# Reshaping a nanobody against an Ignavibacteria DUF6265 protein

The nanobody covered a surface of strands and adjoining loops, mixing acidic and hydrophobic side chains, on a DUF6265 domain-containing protein from unclassified Ignavibacteria.

Target sequence: MKVIVLLTLSLLNILMNAQTDIKNFDMRSFHYLEGKWIIEGSDKNIHEEWKKENETLLTSVSFYVKNGDTTNTETISLEKIGDDIFYIPIVEHNQGHVRFKLTSLIENKAVFENPGHDFPTKIVYEKINNDSLNASIEGMIKGKLKVIDYPFRRVK

Starting nanobody: QVQLQESGGGLVQPGGSLRLSCAASGSIFIFFFMGWYRQAPGKQRELVAAITSGGSTDYADSVKGRFTISRDNAKNTVYLQMNSLKPEDTAVYYCTAGGLKAWFGYWGQGTQVTVSS

The predicted pose of the binder on its target:
């Protein structure tokens, strides 16, 4: 009796949370991104800088610095459009095929997906703490799962 | 608007060589990722070669030792030197470019490479 009741309550909570996750993504979950982030490398450092533009939009630029020269590599919009949040690489003008829709935001892990993209099909931002995040890209290349991690630390 | 334009395709006999070029126009970025895919009729696109802005390269096993990818960052241009061509290399070759995380954001229209005896 006790086990049956716990299982049914657990199933109801799972269904309610799934509906909430689908319908109620909140841009405030991404405000921690604001600021400057770095990956230190042997030849060059990779930077990502996020700015809150307004309540529905964060933007970033990614770049590296070598010999005092800055080379931009990627610009991103993280934008709430209707009920959905999209990760949008701004370098794209490919008829909108390079858009990654937020499909999961549980605790500190956000998953953005575009199953029609060649690679990646998922972009993941995981907040490790206030000063560390791991961004990753993943997808299938020739039947093999490929995962690439970008372990950013906040620049203070 | 960014556009990728391939050139250098054509018809060649087995054992021959071709050099593909792809220039990106309309971008103020040096792309982090540039590469070449190919697609034969009835097959999925496959990665042929890729190169980062820092010069790191990767190749499909089927082309290692025969193909060489290179790039000119100042011109936002990527090259594919194809030596010892085989009939199974026959495909449309596509140039692609992208940022640090969103690879393959831009695609060229493709150039036909045909290797036949």

All structures and outcomes here are predictions, with no binding measurements behind them. Numbering is sequential along each chain and follows no antibody scheme. Each design was built from and compared with the current lead, initially the starting nanobody. Substitutions always belong to the binder.

## I30→N + Y106→F

I30→N + Y106→F left the modelled interface about level, and neither was kept. In CDR1, residue 30 lost its packing against target T71. In CDR3, removing the tyrosine hydroxyl cost hydrogen bonds to the target's V91 and E92 backbone, while the ring settled against I90 and Q95.

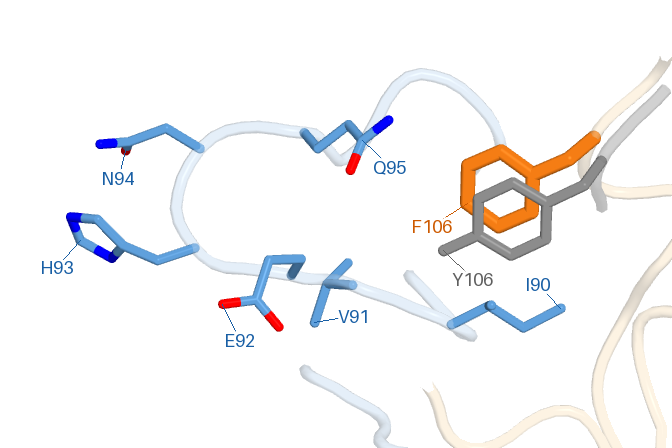
Y106→F near target I90, V91, E92 and Q95, with the old side chain gray, the new one orange and target residues blue. The close-ups each come from a single predicted structure, whose polar contacts are dashed; a bond that most other predictions lack is treated as absent in the text.

## L100→K

L100→K was disfavored by the calculation. The CDR3 leucine had rested against target E74 and Y150, and the variant could not be placed reliably. Despite the nearby acid, this site may prefer a hydrophobic side chain.

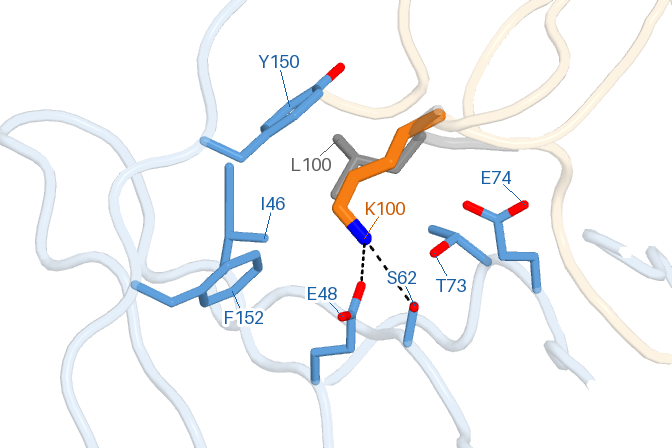
L100→K among target I46, E74 and Y150.

## K101→D

With K101→D, the modelled interface deteriorated sharply. The CDR3 lysine had formed salt bridges with target E48 and E74 and lain against Y125, I137 and Y150. No dependable pose emerged, but those glutamates would plausibly repel aspartate.

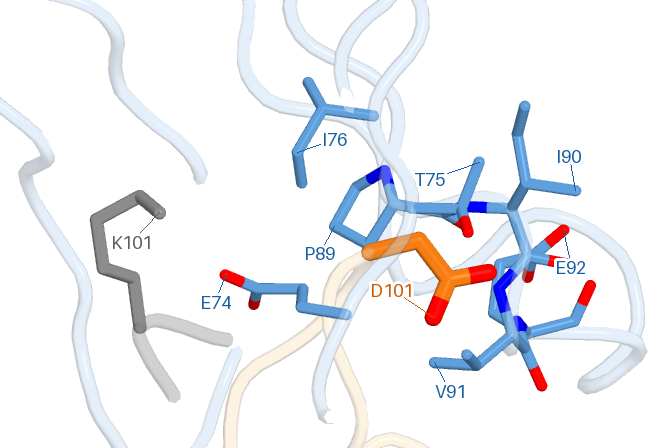
K101→D, overlaid on the earlier design's pose, near target E74, T75 and P89.

## L100→M + W103→I

The calculation disfavored L100→M + W103→I. In CDR3, leucine had contacted target E74 and Y150, and tryptophan had reached F119, I137 and I148. Isoleucine may be too small for that patch, but the pose was uncertain and either substitution could be responsible.

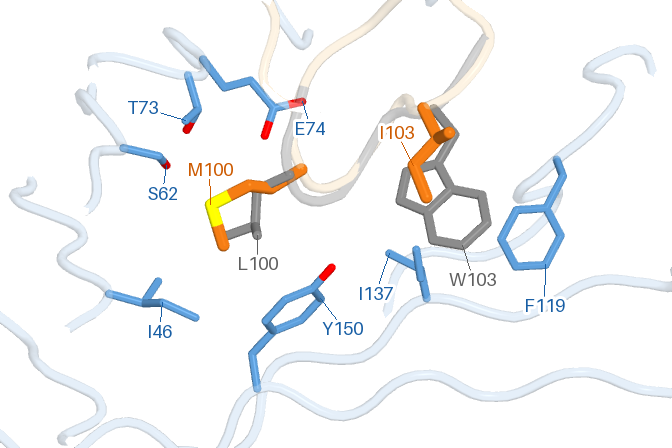
L100→M + W103→I beside target E74, F119, I137 and Y150.

## F29→Y + L100→G + Y106→G

F29→Y + L100→G + Y106→G was strongly disfavored. CDR1's phenylalanine had touched target N72, while the glycines removed side chains that had met target E74, Y150 and V91. Lost packing and a floppier CDR3 are possible causes, though the variant's placement was unresolved.

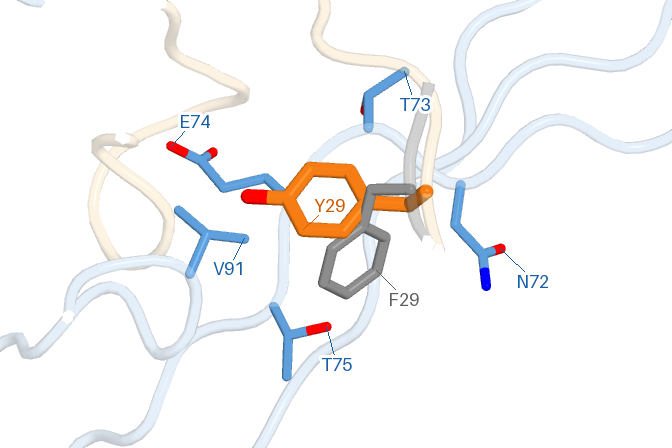
F29→Y, overlaid on the earlier design's pose, near target N72, T73 and E74.

## G105→A

G105→A made little difference to the calculation and was not retained. The CDR3 glycine had only grazed target N94 and V98. Alanine reached target I90, but binder L100 lost its packing against target E74.

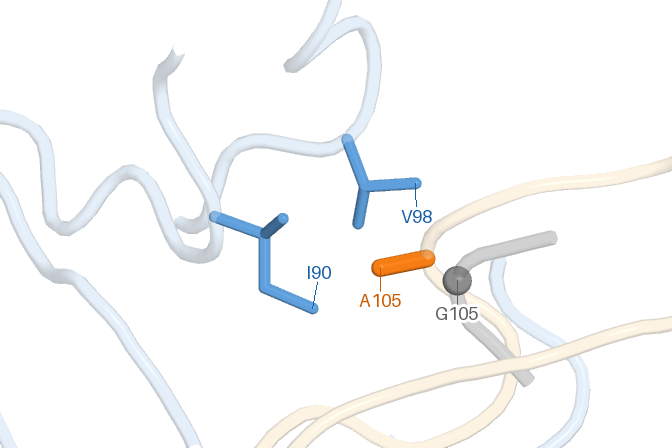
G105→A beside target I90 and V98.

## G99→K

The modelled interface deteriorated with G99→K. This CDR3 glycine had lightly brushed target T73 and E74. A long side chain may crowd or distort the loop, although no reliable pose was available to confirm it.

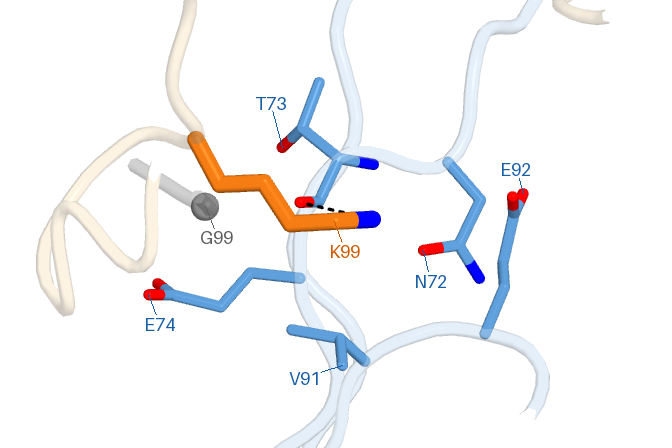
G99→K near target T73, E74 and E92.

## S53→V + F104→I + Y106→K

S53→V + F104→I + Y106→K was disfavored. CDR2's serine had touched target Y64, while the CDR3 rings had covered target D118, F119 and V91. With the variant's pose in doubt, the loss could not be traced to particular contacts.

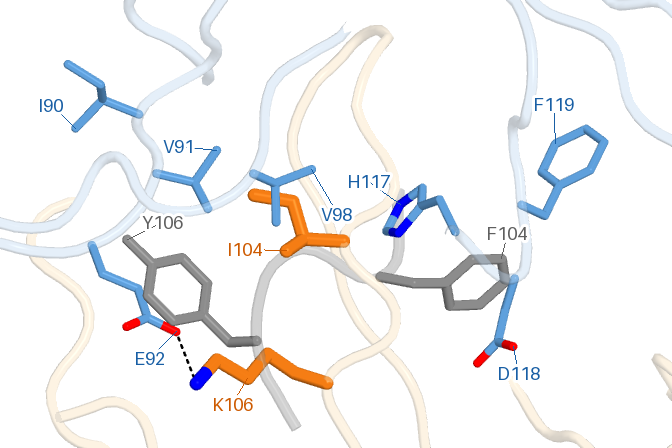
F104→I + Y106→K near target V91, E92, D118 and F119.

## F104→N + Y106→F

F104→N + Y106→F was favored by the calculation and became the current lead. Asparagine stayed against target D118 and hydrogen-bonded to the F119 backbone, suggesting that this loop suits a polar partner. Phenylalanine kept contact with target V91 without tyrosine's hydrogen bonds, and binder W103 lost its backbone bond to target H117. Neither substitution was tested alone.

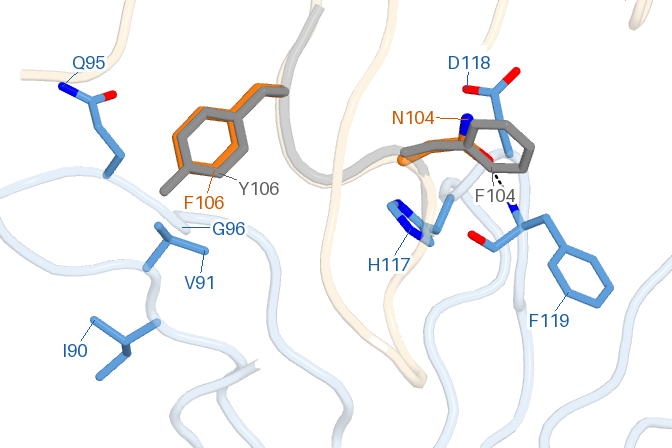
F104→N + Y106→F beside target V91, D118 and F119.

## F29→D

F29→D left the modelled interface essentially as good as before and was set aside. Phenylalanine had leaned on target N72 and E92, whereas aspartate found no lasting partner. The ring therefore seemed dispensable.

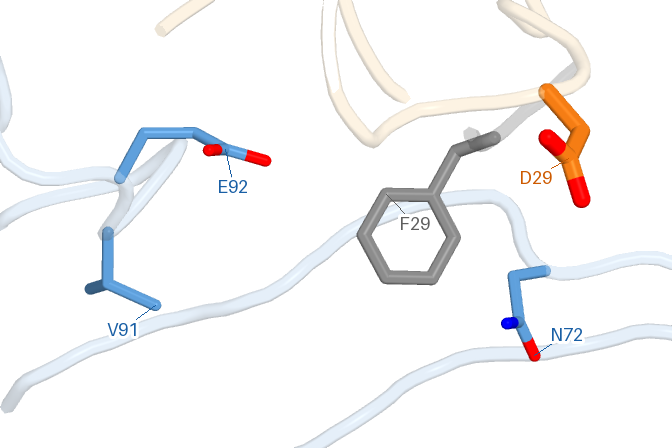
F29→D near target N72, V91 and E92.

## I30→N + A102→G + N104→F

The calculation disfavored I30→N + A102→G + N104→F. Residue 30 lost target T71, and residue 102 gave up packing against target P89 while adding a backbone bond to H117. The restored phenylalanine lacked asparagine's hydrogen bond to target F119. Any of these losses could have mattered.

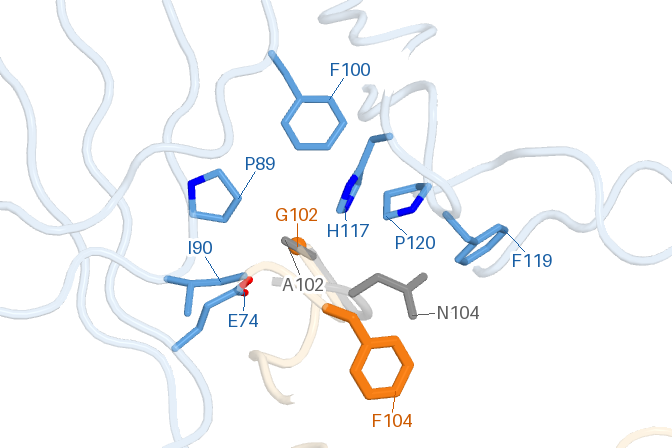
A102→G + N104→F among target E74, P89, H117 and F119.

## K101→H

With K101→H, the modelled interface improved, giving a new current lead. Lysine's salt bridges to target E48 and E74 gave way to hydrogen bonds and packing with E48, Y87 and Y125. A polar ring appeared to suit this acidic, tyrosine-lined pocket, although contacts also shifted elsewhere.

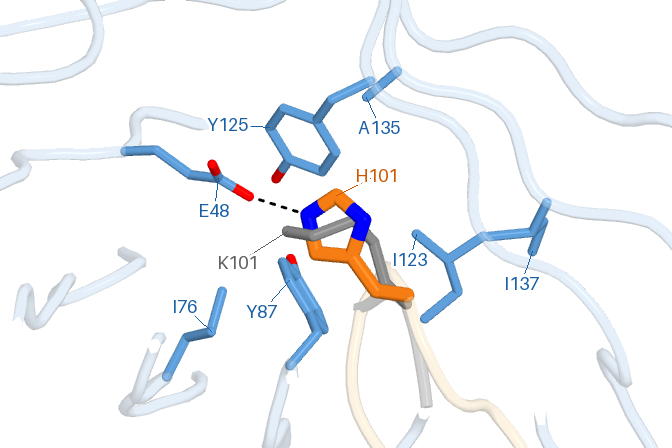
K101→H among target E48, Y87 and Y125.

## F29→N + A102→V + G105→A

F29→N + A102→V + G105→A was favored, and all three were carried forward. Asparagine traded broad ring contacts for a hydrogen bond to the target's N72 backbone. Valine kept target P89 and F100, reached H117 and regained a backbone bond to E74. Alanine at 105 met target P89, where glycine had only skimmed nearby residues. Fuller packing may have helped, though G105→A alone had earlier been neutral.

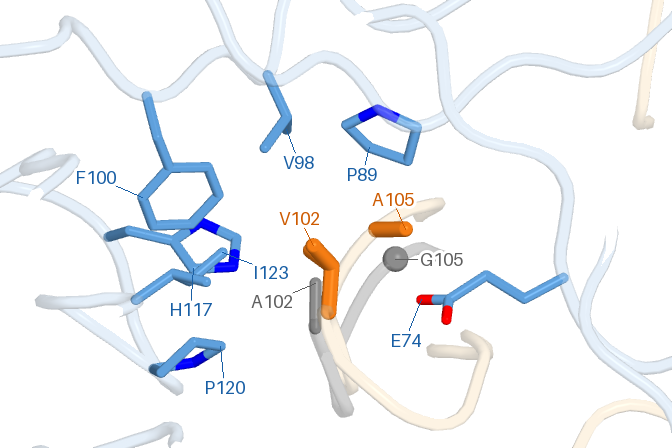
A102→V + G105→A beside target E74, P89, F100 and H117.

## F31→N + D58→Q

The modelled interface deteriorated with F31→N + D58→Q. CDR1 residue 31 stayed peripheral, but CDR2 residue 58 lost its salt bridge to target K142. The missing charge may explain this, although binder I28 and N29 also lost contacts along target N72 to E74.

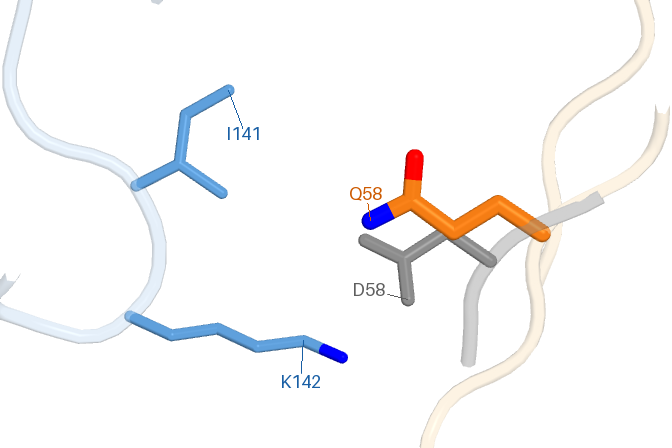
D58→Q beside target I141 and K142.

## H101→K

The calculation was roughly indifferent to H101→K, so histidine stayed. Lysine restored salt bridges to target E48 and E74 but gave up Y87 and Y125. Histidine's earlier advantage apparently depended on the surrounding binder residues.

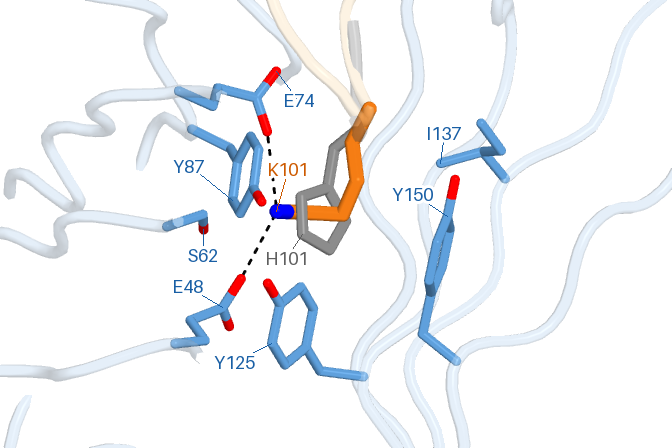
H101→K among target E48, E74, Y87 and Y125.

## I30→L

I30→L improved the modelled interface and entered the current lead. Both residues lay against target T71 and shared a backbone hydrogen bond with N72, so the contacts did not explain the gain.

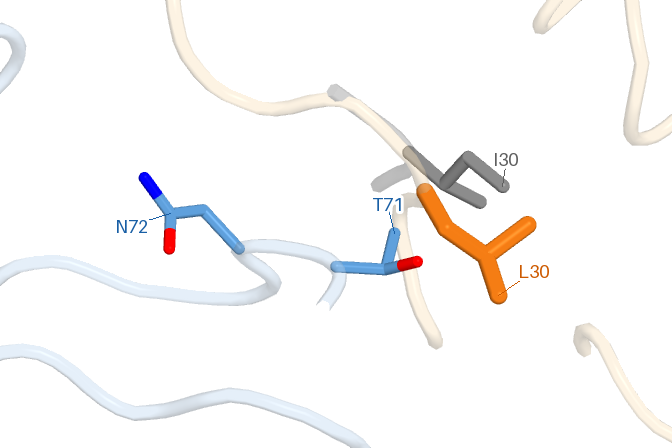
I30→L beside target T71 and N72.

## H101→K + V102→N + W103→P

H101→K + V102→N + W103→P was disfavored, and the pose shifted. Lysine formed a salt bridge with target E48, while asparagine exchanged packing against target F100 for hydrogen bonds to G96 and H117. Proline, smaller than tryptophan and lacking a backbone NH, lost target I148 and the backbone bond to F119. Since H101→K had been neutral, the other substitutions were likelier causes.

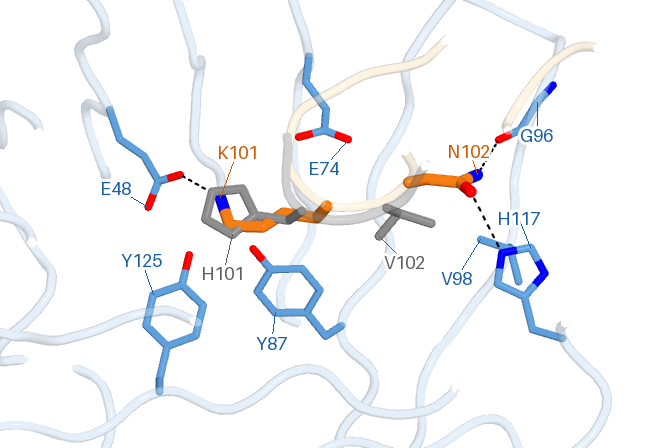
H101→K + V102→N among target E48, E74, G96 and H117.

## I28→L + A105→G

With I28→L + A105→G, the modelled interface deteriorated. CDR1's isoleucine had rested on target T73 and E74, whereas leucine made no consistent contact, and glycine lost target P89. Binder H101 also lost packing against target Y87 and Y125, suggesting that the disturbance spread.

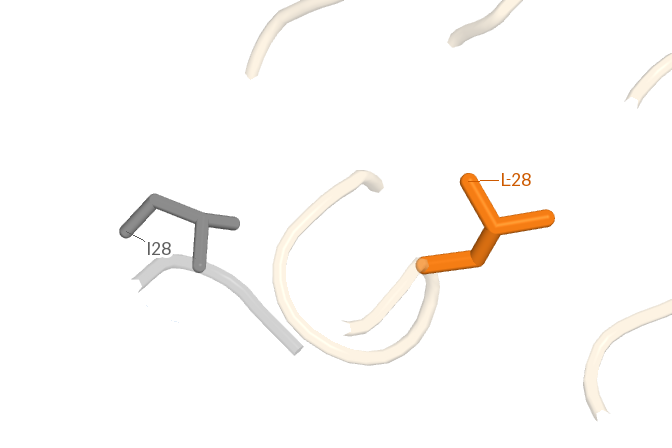
I28→L, with the old binder laid onto the new pose and no target residue close enough to draw.

## The resulting nanobody

The best design overall came from the I30→L step and carried F29→N + I30→L + K101→H + A102→V + F104→N + G105→A + Y106→F. The calculation strongly favored it over the start, and its interface was predicted with confidence.

Final nanobody: QVQLQESGGGLVQPGGSLRLSCAASGSINLFFFMGWYRQAPGKQRELVAAITSGGSTDYADSVKGRFTISRDNAKNTVYLQMNSLKPEDTAVYYCTAGGLHVWNAFWGQGTQVTVSS

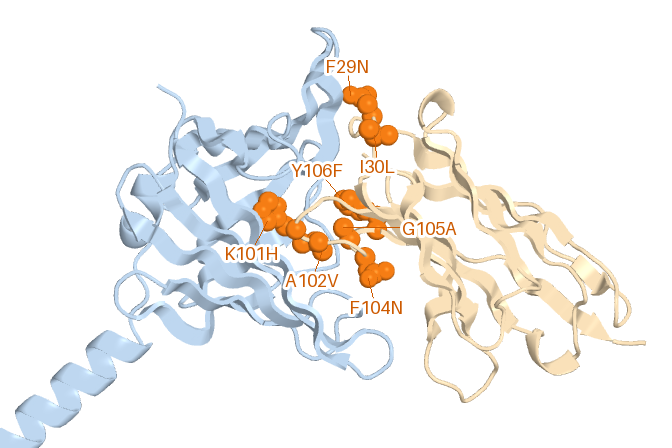
The final complex, with the target pale blue, the binder pale orange and side chains that differ from the start as orange spheres.

## What this target wants from a binder

CDR3 carried most of the modelled interface. The predictions favored leucine at 100, against target I46 and Y150, and histidine or lysine at 101, facing target E48 and E74. The favored designs kept tryptophan at 103 over target F119, I137 and I148. In combinations, the calculation also preferred asparagine at 104 for the target's F119 backbone, and nonpolar V102, A105 and F106 around target P89.

Outside CDR3, the predictions favored leucine at 30, beside target T71. The best design also had binder I28 and N29 along that strand and D58 paired with target K142, though their individual contributions were not isolated.

The clearest things to avoid, by prediction, were aspartate at 101 and lysine at 99 or 100, so nearby target acids did not make every added positive charge useful. Combinations that shrank binder W103, neutralized D58 or put glycine in place of contacting CDR3 side chains were also disfavored.